The target is a DUF2789 domain-containing protein from Pseudomonadota.

Target sequence: MEQPSHELSTLFDQLGLPSEGEAIDDFIMAHPLEPNTKLVDAPFWSDQQKDLLREWLLADGEEAVLVDQLNVRLHDDK

Starting nanobody, numbered sequentially along the chain: EVQLVESGGGLVQPGGSLTLSCAASGFTVSNYASAWYRQAPGKKRELVAGITITGLANYMDSVKGRFTISRDNAKNSVYLQMNSLRAEDTAVYYCATWLRIGDDSGTRFELLWGQGTLVTVSS

Computed backbone of the complex, before any changes:
């Protein structure tokens, strides 16, 4: 029996961002990235947040998947 | 100290227009993404419109074409132009900014909120 402990809310908590209720969807709606801007280069991250994102991208497994999910969500191509 | 102050709310007839203003002090508002939220009685607070650092705007579906978010960097202010108002737009409207808050590690962003301004759309 697996406990679902690796969610986007976990990443938002680590980034120091509100992570409950609609907070994740709201952040994403308000922070779309231009197609040519890499997630880690987004102007709204602090240096500490960028370091966290890079560390998670290098981590094996679920952490990198979550960062990639955030990257996809922020690059909403609607 | 950092602060957002909304103004421009009031009573308006259906089909009418209002412009909400959000004055920021203590920080440069264009360095962060900002948004307007609203909360009707008995309902959850919902995002209405957002504007990015670069000026890209997004809207909830029900207000697209009727509402326009904008920012005036010289006045350090964010605006919401509301046209074709409907009864369901009645709510307290809040300005919010994803501002870095916290002193210790310097890593926490939170929504900084204003006090809200009431918009009532009623005949």
């Amino acid at each position: 029996m697996e406990q679902p402990s690796h969610e986007l809310s976990t990443l938002f908590d680590q980034l120091g961002l509100p992570s409950e209720g609609e907070a994740i969807d709201d952040f994403i709606m308000a922070h779309p990235l231009e197609p040519n801007t890499k997630l880690v280069d987004a102007p709204f991250w602090s240096d500490q947040q960028k370091d966290l994102l890079r560390e998670w991208l290098l981590a094996d497994g679920e952490e990198a998947v979550l960062v990639d999910q955030l990257n996809v969500r922020l690059h909403d191509d609607k | 100290e950092v602060q957002l102050v909304e103004s421009g709310g009031g009573l308006v007839q259906p089909g009418g227009s209002l412009t909400l203003s959000c004055a920021a002090s203590g920080f440069t508002v264009s360095n962060y993404a900002s948004a307007w939220y609203r909360q009707a009685p008995g309902k959850k607070r919902e995002l209405v419109a957002g504007i990015t650092i670069t000026g890209l705007a997004n809207y909830m579906d029900s207000v697209k074409g009727r509402f326009t978010i904008s920012r005036d960097n010289a006045k350090n202010s964010v605006y919401l132009q509301m046209n074709s108002l409907r009864a369901e737009d009645t709510a307290v409207y809040y300005c919010a900014t994803w501002l870095r808050i916290g002193d210790d590690s310097g890593t926490r962003f939170e929504l900084l909120w204003g006090q809200g301004t009431l918009v009532t759309v009623s005949s």

Every binding outcome here is computed from the interface of a predicted structure, so neither structures nor outcomes are measured.

The first round makes the substitution N58R in CDR2 of the binder, which is predicted to improve binding. With Asn58, the calculation finds no reliable way to place the nanobody on the target. Arg58 lies against target Met29 and Pro32 and donates a hydrogen bond to the backbone of target Asp76. Arginine probably suits this site because its long stem can cover nonpolar side chains while its guanidinium group reaches a backbone carbonyl. The variant becomes the current lead.

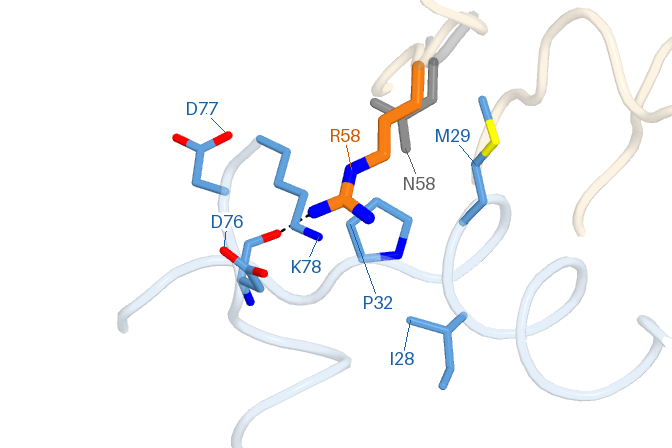
N58R is shown with the old side chain in gray, the new one in orange, and target residues, including Met29, Pro32 and Asp76, in blue. Only one of the repeated predictions is pictured each time, with dashes for its possible hydrogen bonds; some don't hold up in repeat predictions, and the text doesn't count them.

The substitution L56R, also in CDR2, leaves predicted affinity about the same. Leu56 rests on target Pro32, and Arg56 keeps that contact while adding salt bridges to target Glu34 and Asp77. Elsewhere, binder Phe109 comes against target Phe44. The added contacts bring no net benefit, perhaps because charge pairs near solvent often recover little more than the cost of displacing water. Leu56 is retained.

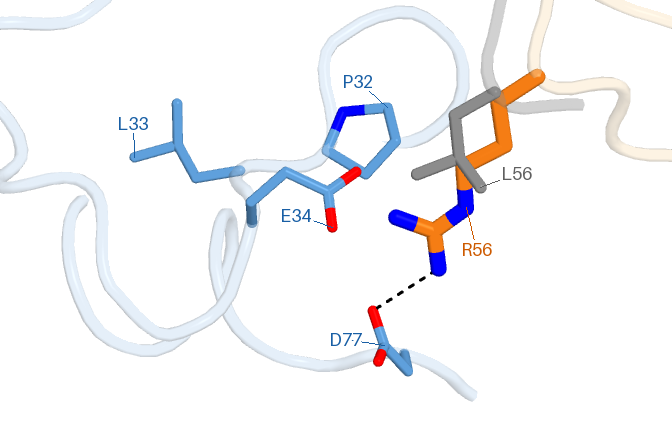
L56R is shown beside target Pro32, Leu33, Glu34 and Asp77.

Y59N, in the same loop, is disfavored by the calculation. Tyr59 only grazes target Met29, yet with Asn59 the complex can no longer be modelled with confidence. So marginal a contact does not explain the loss, although the aromatic ring may help to support the binder segment that carries Arg58. The current lead keeps Tyr59.

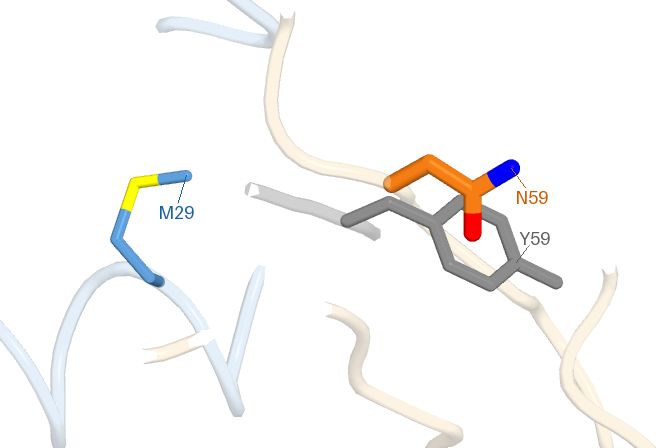
Y59N is shown with target Met29.

In CDR3, W98N is expected to reduce affinity sharply. Trp98 lies across target Asp26, Phe27, Ala30 and His31, at the end of a helix and the start of the following loop, whereas the Asn98 variant has no dependable binding mode. A small polar amide presumably cannot replace the broad surface that the indole ring presents to this patch. The substitution is set aside.

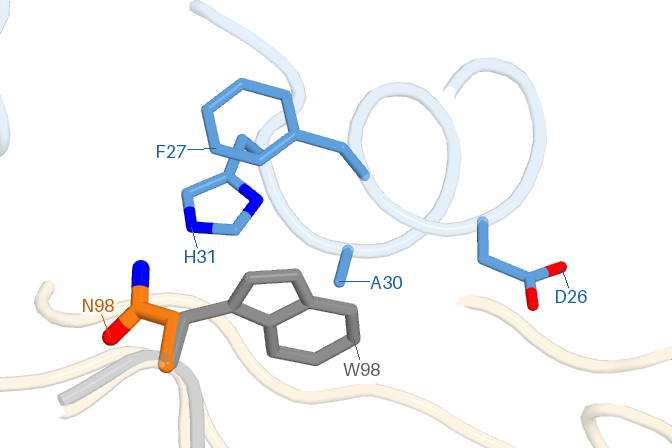
W98N is shown with the variant laid onto the earlier design's pose, beside target Asp26, Phe27, Ala30 and His31.

With F109V, further along CDR3, predicted affinity is much higher. Phe109 forms a main-chain hydrogen bond with the backbone of target Gly16 and contacts target Leu17 and Gln49. Val109 preserves the bond and the Leu17 contact but no longer reaches Gln49, which now takes a hydrogen bond from binder Arg100. Binder Arg58 also gains a bond to the backbone of target Ile28. In exchange, binder Ile53 loses contact with target Phe44, and a backbone hydrogen bond from binder Ser105 to target Gln48 disappears. One reading is that valine is sufficient for Leu17, and that removing the bulky ring lets the interface settle more favorably. F109V joins N58R in the current lead.

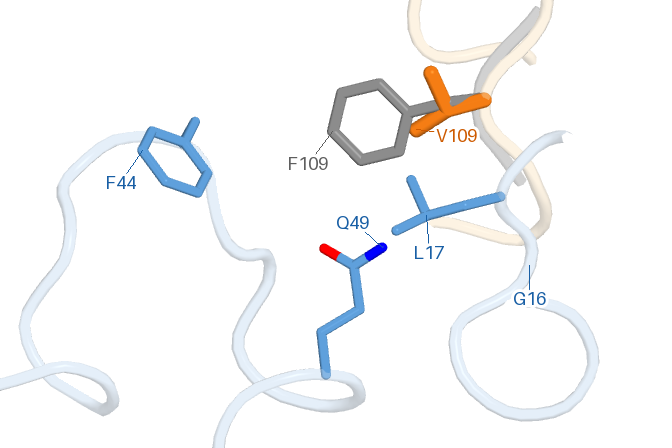
F109V is shown among target Gly16, Leu17, Phe44 and Gln49.

The next round tests W98D, which is predicted to impair binding severely. The tryptophan's contacts with target Asp26, Phe27, Ala30 and His31 give way to an uncertain placement of the whole binder. A carboxylate near target Asp26 could be repulsive, but neutral asparagine also fares badly, so loss of the large ring is the simpler inference. Trp98 stays.

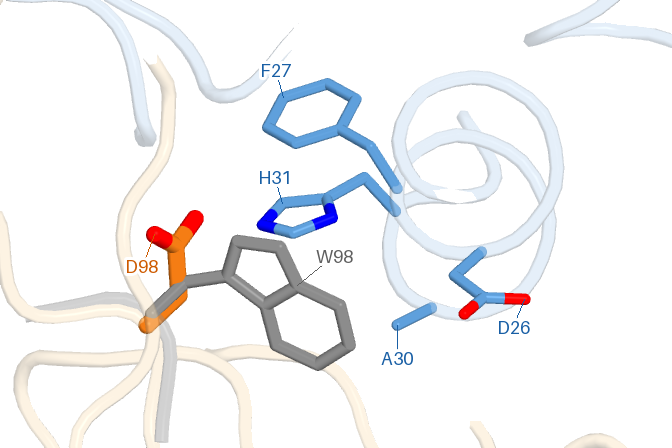
W98D is shown on the earlier design's pose, with target Asp26, Phe27, Ala30 and His31.

At the same position, W98P is strongly disfavored by the calculation. Where Trp98 covers the target patch around Phe27 and Ala30, Pro98 yields no trustworthy model of the complex. Proline may distort the binder backbone, but it also shares with asparagine and aspartate a much smaller size than tryptophan. Together these variants suggest that the site needs a large, flat side chain, and the current lead is unchanged.

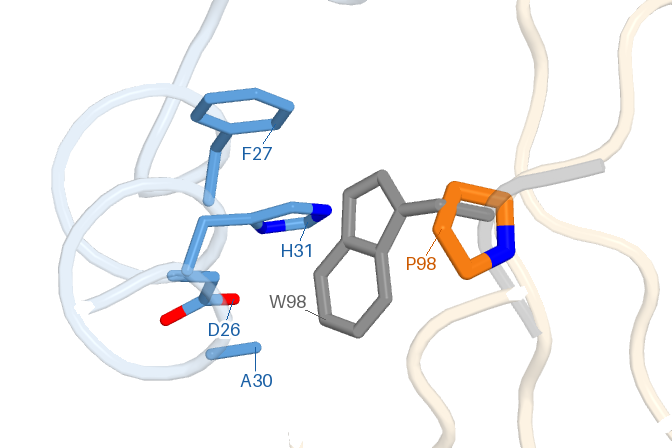
W98P is superimposed on the earlier design's pose, next to target Asp26, Phe27, Ala30 and His31.

Back in CDR2, T52G is expected to enhance affinity. Thr52 sits against target His31 and Pro32, while Gly52 makes only glancing contact with target Ala30 and Pro32. The gains appear at other binder residues: Ala33 meets target Ala30, Ile53 regains target Phe44, and Leu56 reaches target Glu34. The threonine may therefore act as a spacer, touching the target itself while holding its neighbors away. T52G is carried forward with N58R and F109V.

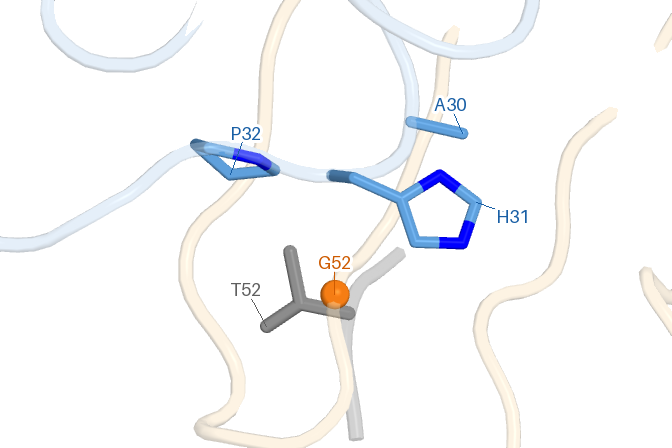
T52G is shown near target Ala30, His31 and Pro32.

For G106A in CDR3, the calculation shows no clear preference. Gly106 just brushes target Gln48, and Ala106 has no persistent contact with the target. The position appears to be peripheral, with little to gain or lose from an added methyl group. The current lead retains glycine.

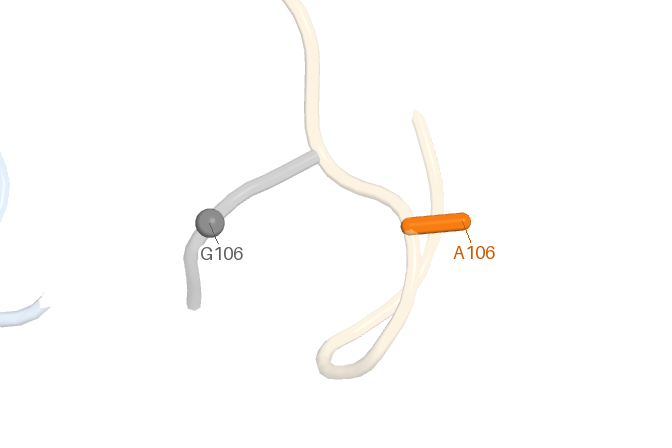
G106A is shown with the old binder laid onto the new pose and no target residue close enough to be drawn.

The substitution R58V gives a much lower predicted affinity. In the current lead, Arg58 hydrogen-bonds to the backbone of target Ile28, Leu74 and Asp76 and lies against target Met29, Pro32 and Lys78. Val58 keeps only the Met29 and Lys78 contacts. A short hydrocarbon side chain cannot donate hydrogen bonds, which probably costs the binder its link between the target helix bearing Ile28 and the target's C-terminal segment. Arg58 is kept.

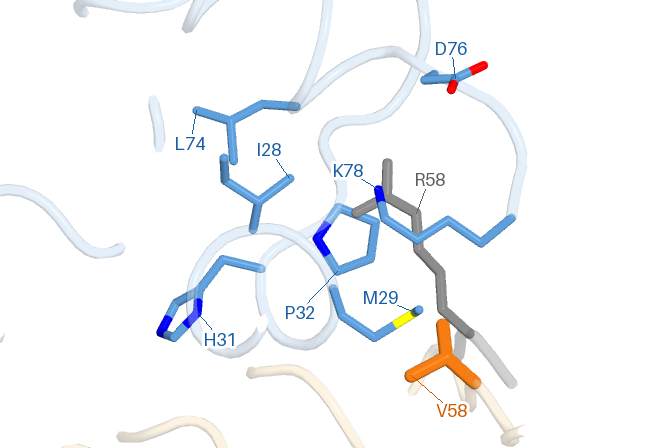
R58V is shown with target residues including Ile28, Met29, Pro32, Leu74, Asp76 and Lys78.

I53R, in CDR2, is predicted to impair binding substantially. Ile53 leans on target Phe44, and Arg53 maintains that contact while adding a hydrogen bond to the backbone of target Pro43. The contacts alone thus do not account for the outcome. Possibly the new bond fails to repay the cost of partly burying a charged, flexible side chain where a compact hydrophobic one fits. Ile53 remains in the current lead.

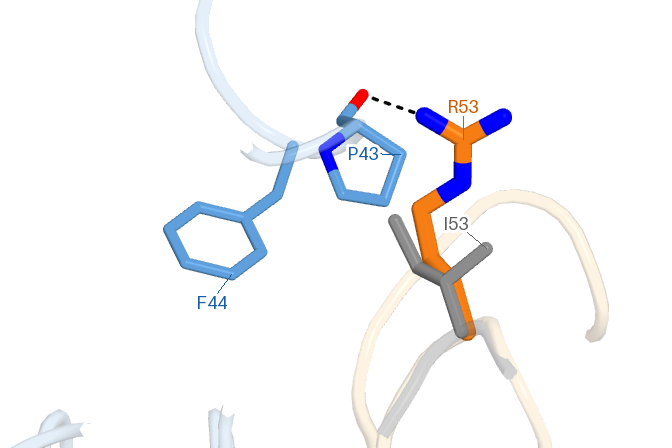
I53R is shown beside target Pro43 and Phe44.

In CDR1, S34L is expected to have little effect on affinity. Serine and leucine alike lie at the very edge of contact with target Ala30. Other interactions do appear: a salt bridge from binder Lys44 to target Glu22, contact between binder Thr54 and target Glu34, and a hydrogen bond from binder Arg58 to the backbone of target Arg73. As with L56R, additional contacts do not translate into a better prediction, and the substitution is not adopted.

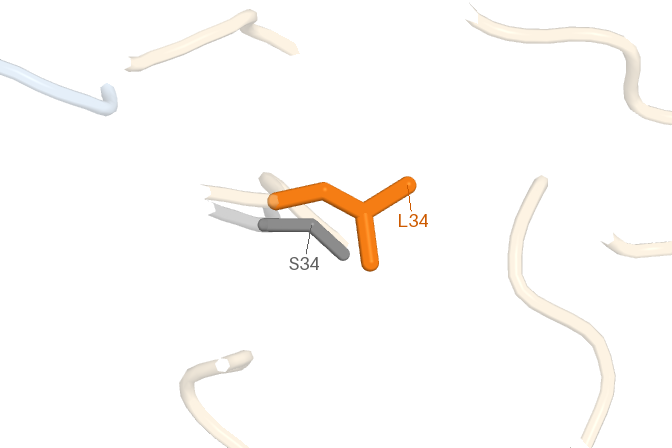
S34L is shown with no target residue near enough to be drawn.

Another round at position 58 introduces R58I, which the calculation heavily disfavors. The arginine's bonds to the backbone of target Ile28, Leu74 and Asp76 cannot be made by isoleucine, and the variant has no well-defined position on the target. Alongside the results for valine and the original asparagine, this suggests that neither hydrophobicity nor a short polar group is enough. The site seems to need reach and hydrogen-bond donors together, and Arg58 stays.

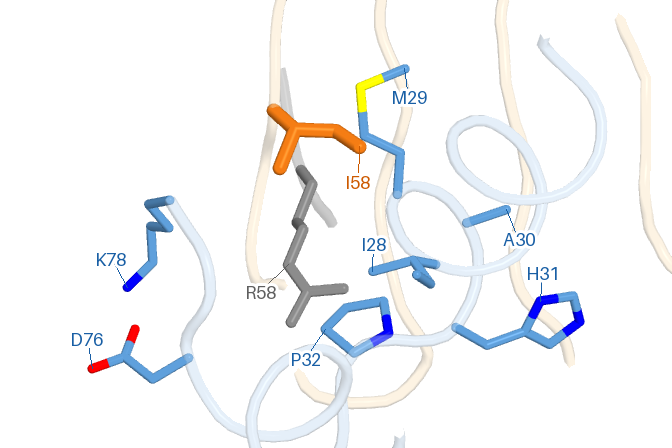
R58I is shown with target residues including Ile28, Met29, Pro32, Asp76 and Lys78.

The charge reversal R100E in CDR3 leaves predicted binding essentially unchanged. Arg100 hydrogen-bonds to the backbone of target Phe44 and to target Gln49, and it rests against target Ser46. Glu100 retains only a faint contact with Ser46. The lost interactions would suggest a penalty, so they may contribute little on balance. This also cautions against crediting the Gln49 bond for the earlier gain from F109V. The current lead keeps Arg100.

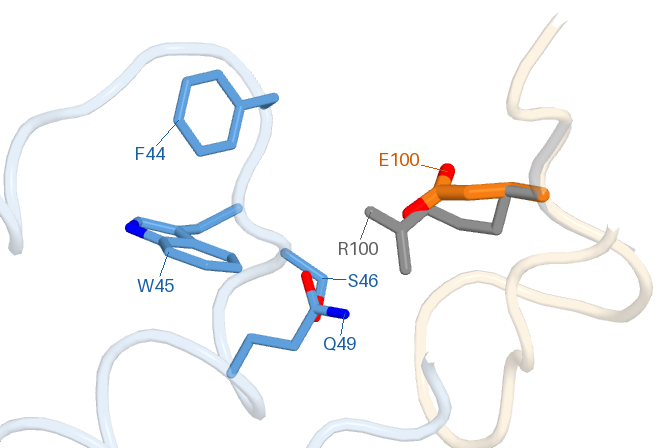
R100E is shown with target Phe44, Trp45, Ser46 and Gln49.

G50A, in CDR2, is neither favored nor disfavored by the calculation. Gly50 scarcely reaches target Met29 and Ala30, whereas the methyl group of Ala50 makes firm contact with both. Meanwhile, binder Arg58 loses its hydrogen bond to the backbone of target Leu74. The gain and the loss may offset each other, and Gly50 is retained.

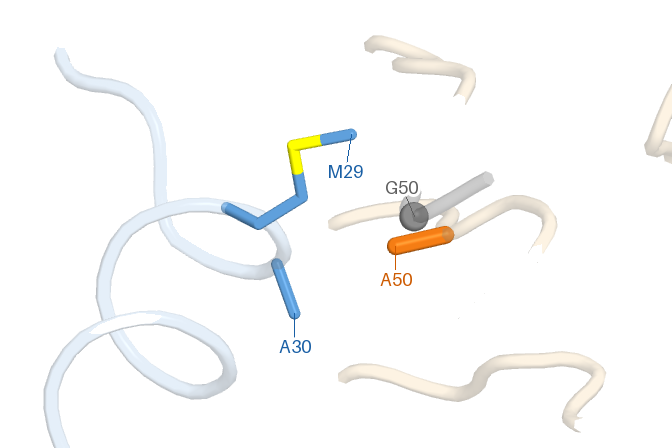
G50A is shown next to target Met29 and Ala30.

In CDR3, V109L is expected to reduce affinity greatly. Leu109 makes the same main-chain bond with target Gly16 and the same contact with target Leu17 as valine. Binder Thr107 even gains contact with target Gln48 and a backbone hydrogen bond to target Gln49, so the contacts leave the result unexplained. Since valine is preferred to both leucine and phenylalanine, the position may need a small, β-branched residue that fits a limited space and supports an extended backbone. Val109 is kept.

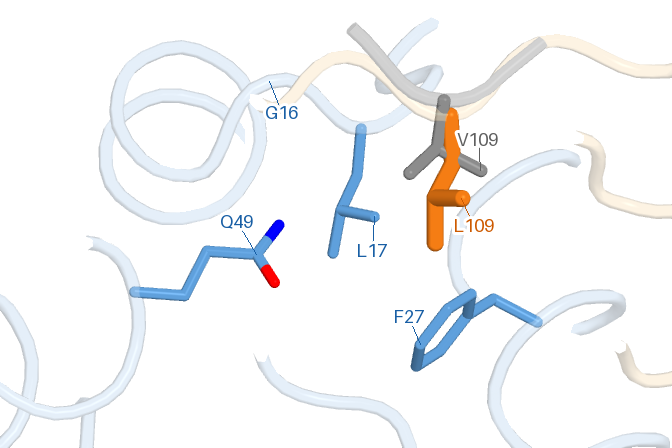
V109L is shown among target Gly16, Leu17, Phe27 and Gln49.

The best design of the series combines N58R, F109V and T52G, and its predicted affinity is far higher than that of the starting nanobody, with a confidently modelled interface.

Final sequence: EVQLVESGGGLVQPGGSLTLSCAASGFTVSNYASAWYRQAPGKKRELVAGIGITGLARYMDSVKGRFTISRDNAKNSVYLQMNSLRAEDTAVYYCATWLRIGDDSGTRVELLWGQGTLVTVSS

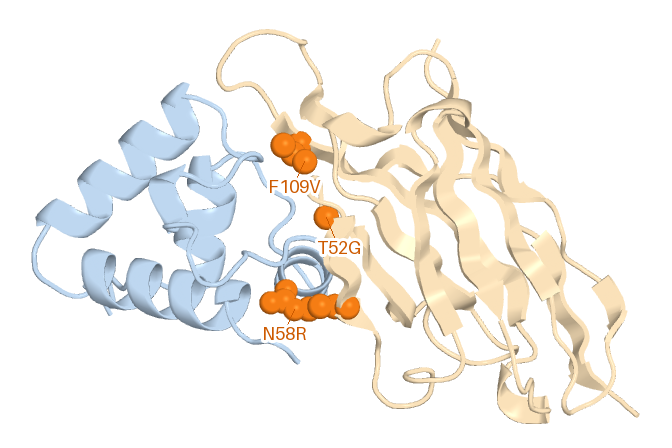
The whole final complex is shown with the target in pale blue, the binder in pale orange, and the side chains that differ from the start as orange spheres.

The predictions favor a binder that closely covers the target's helix end and loop from Asp26 to Glu34. Binder position 98 calls for a broad aromatic side chain, with tryptophan spanning target Asp26, Phe27, Ala30 and His31. Position 58 calls for arginine, long enough to lie over target Met29 and Pro32 while bonding to backbone carbonyls. Binder Ala33 and Leu56 and the framework residues Tyr37 and Leu47 complete this surface, although of these only Leu56 is varied in the series. On neighboring target loops, the calculation prefers hydrophobic isoleucine at binder position 53 against Phe44, and compact valine at position 109 beside Gly16 and Leu17. Glycine is favored over threonine at position 52, apparently because it lets nearby residues approach the target.

The predictions argue against small residues at binder position 98, short or purely aliphatic ones at 58, arginine at 53, leucine or phenylalanine at 109, and asparagine in place of Tyr59. Positions 34, 50, 56, 100 and 106 tolerate the substitutions tested without benefiting from them. For this target, modelled binding appears to depend more on the size and shape of a few central side chains than on extra salt bridges or hydrogen bonds around them.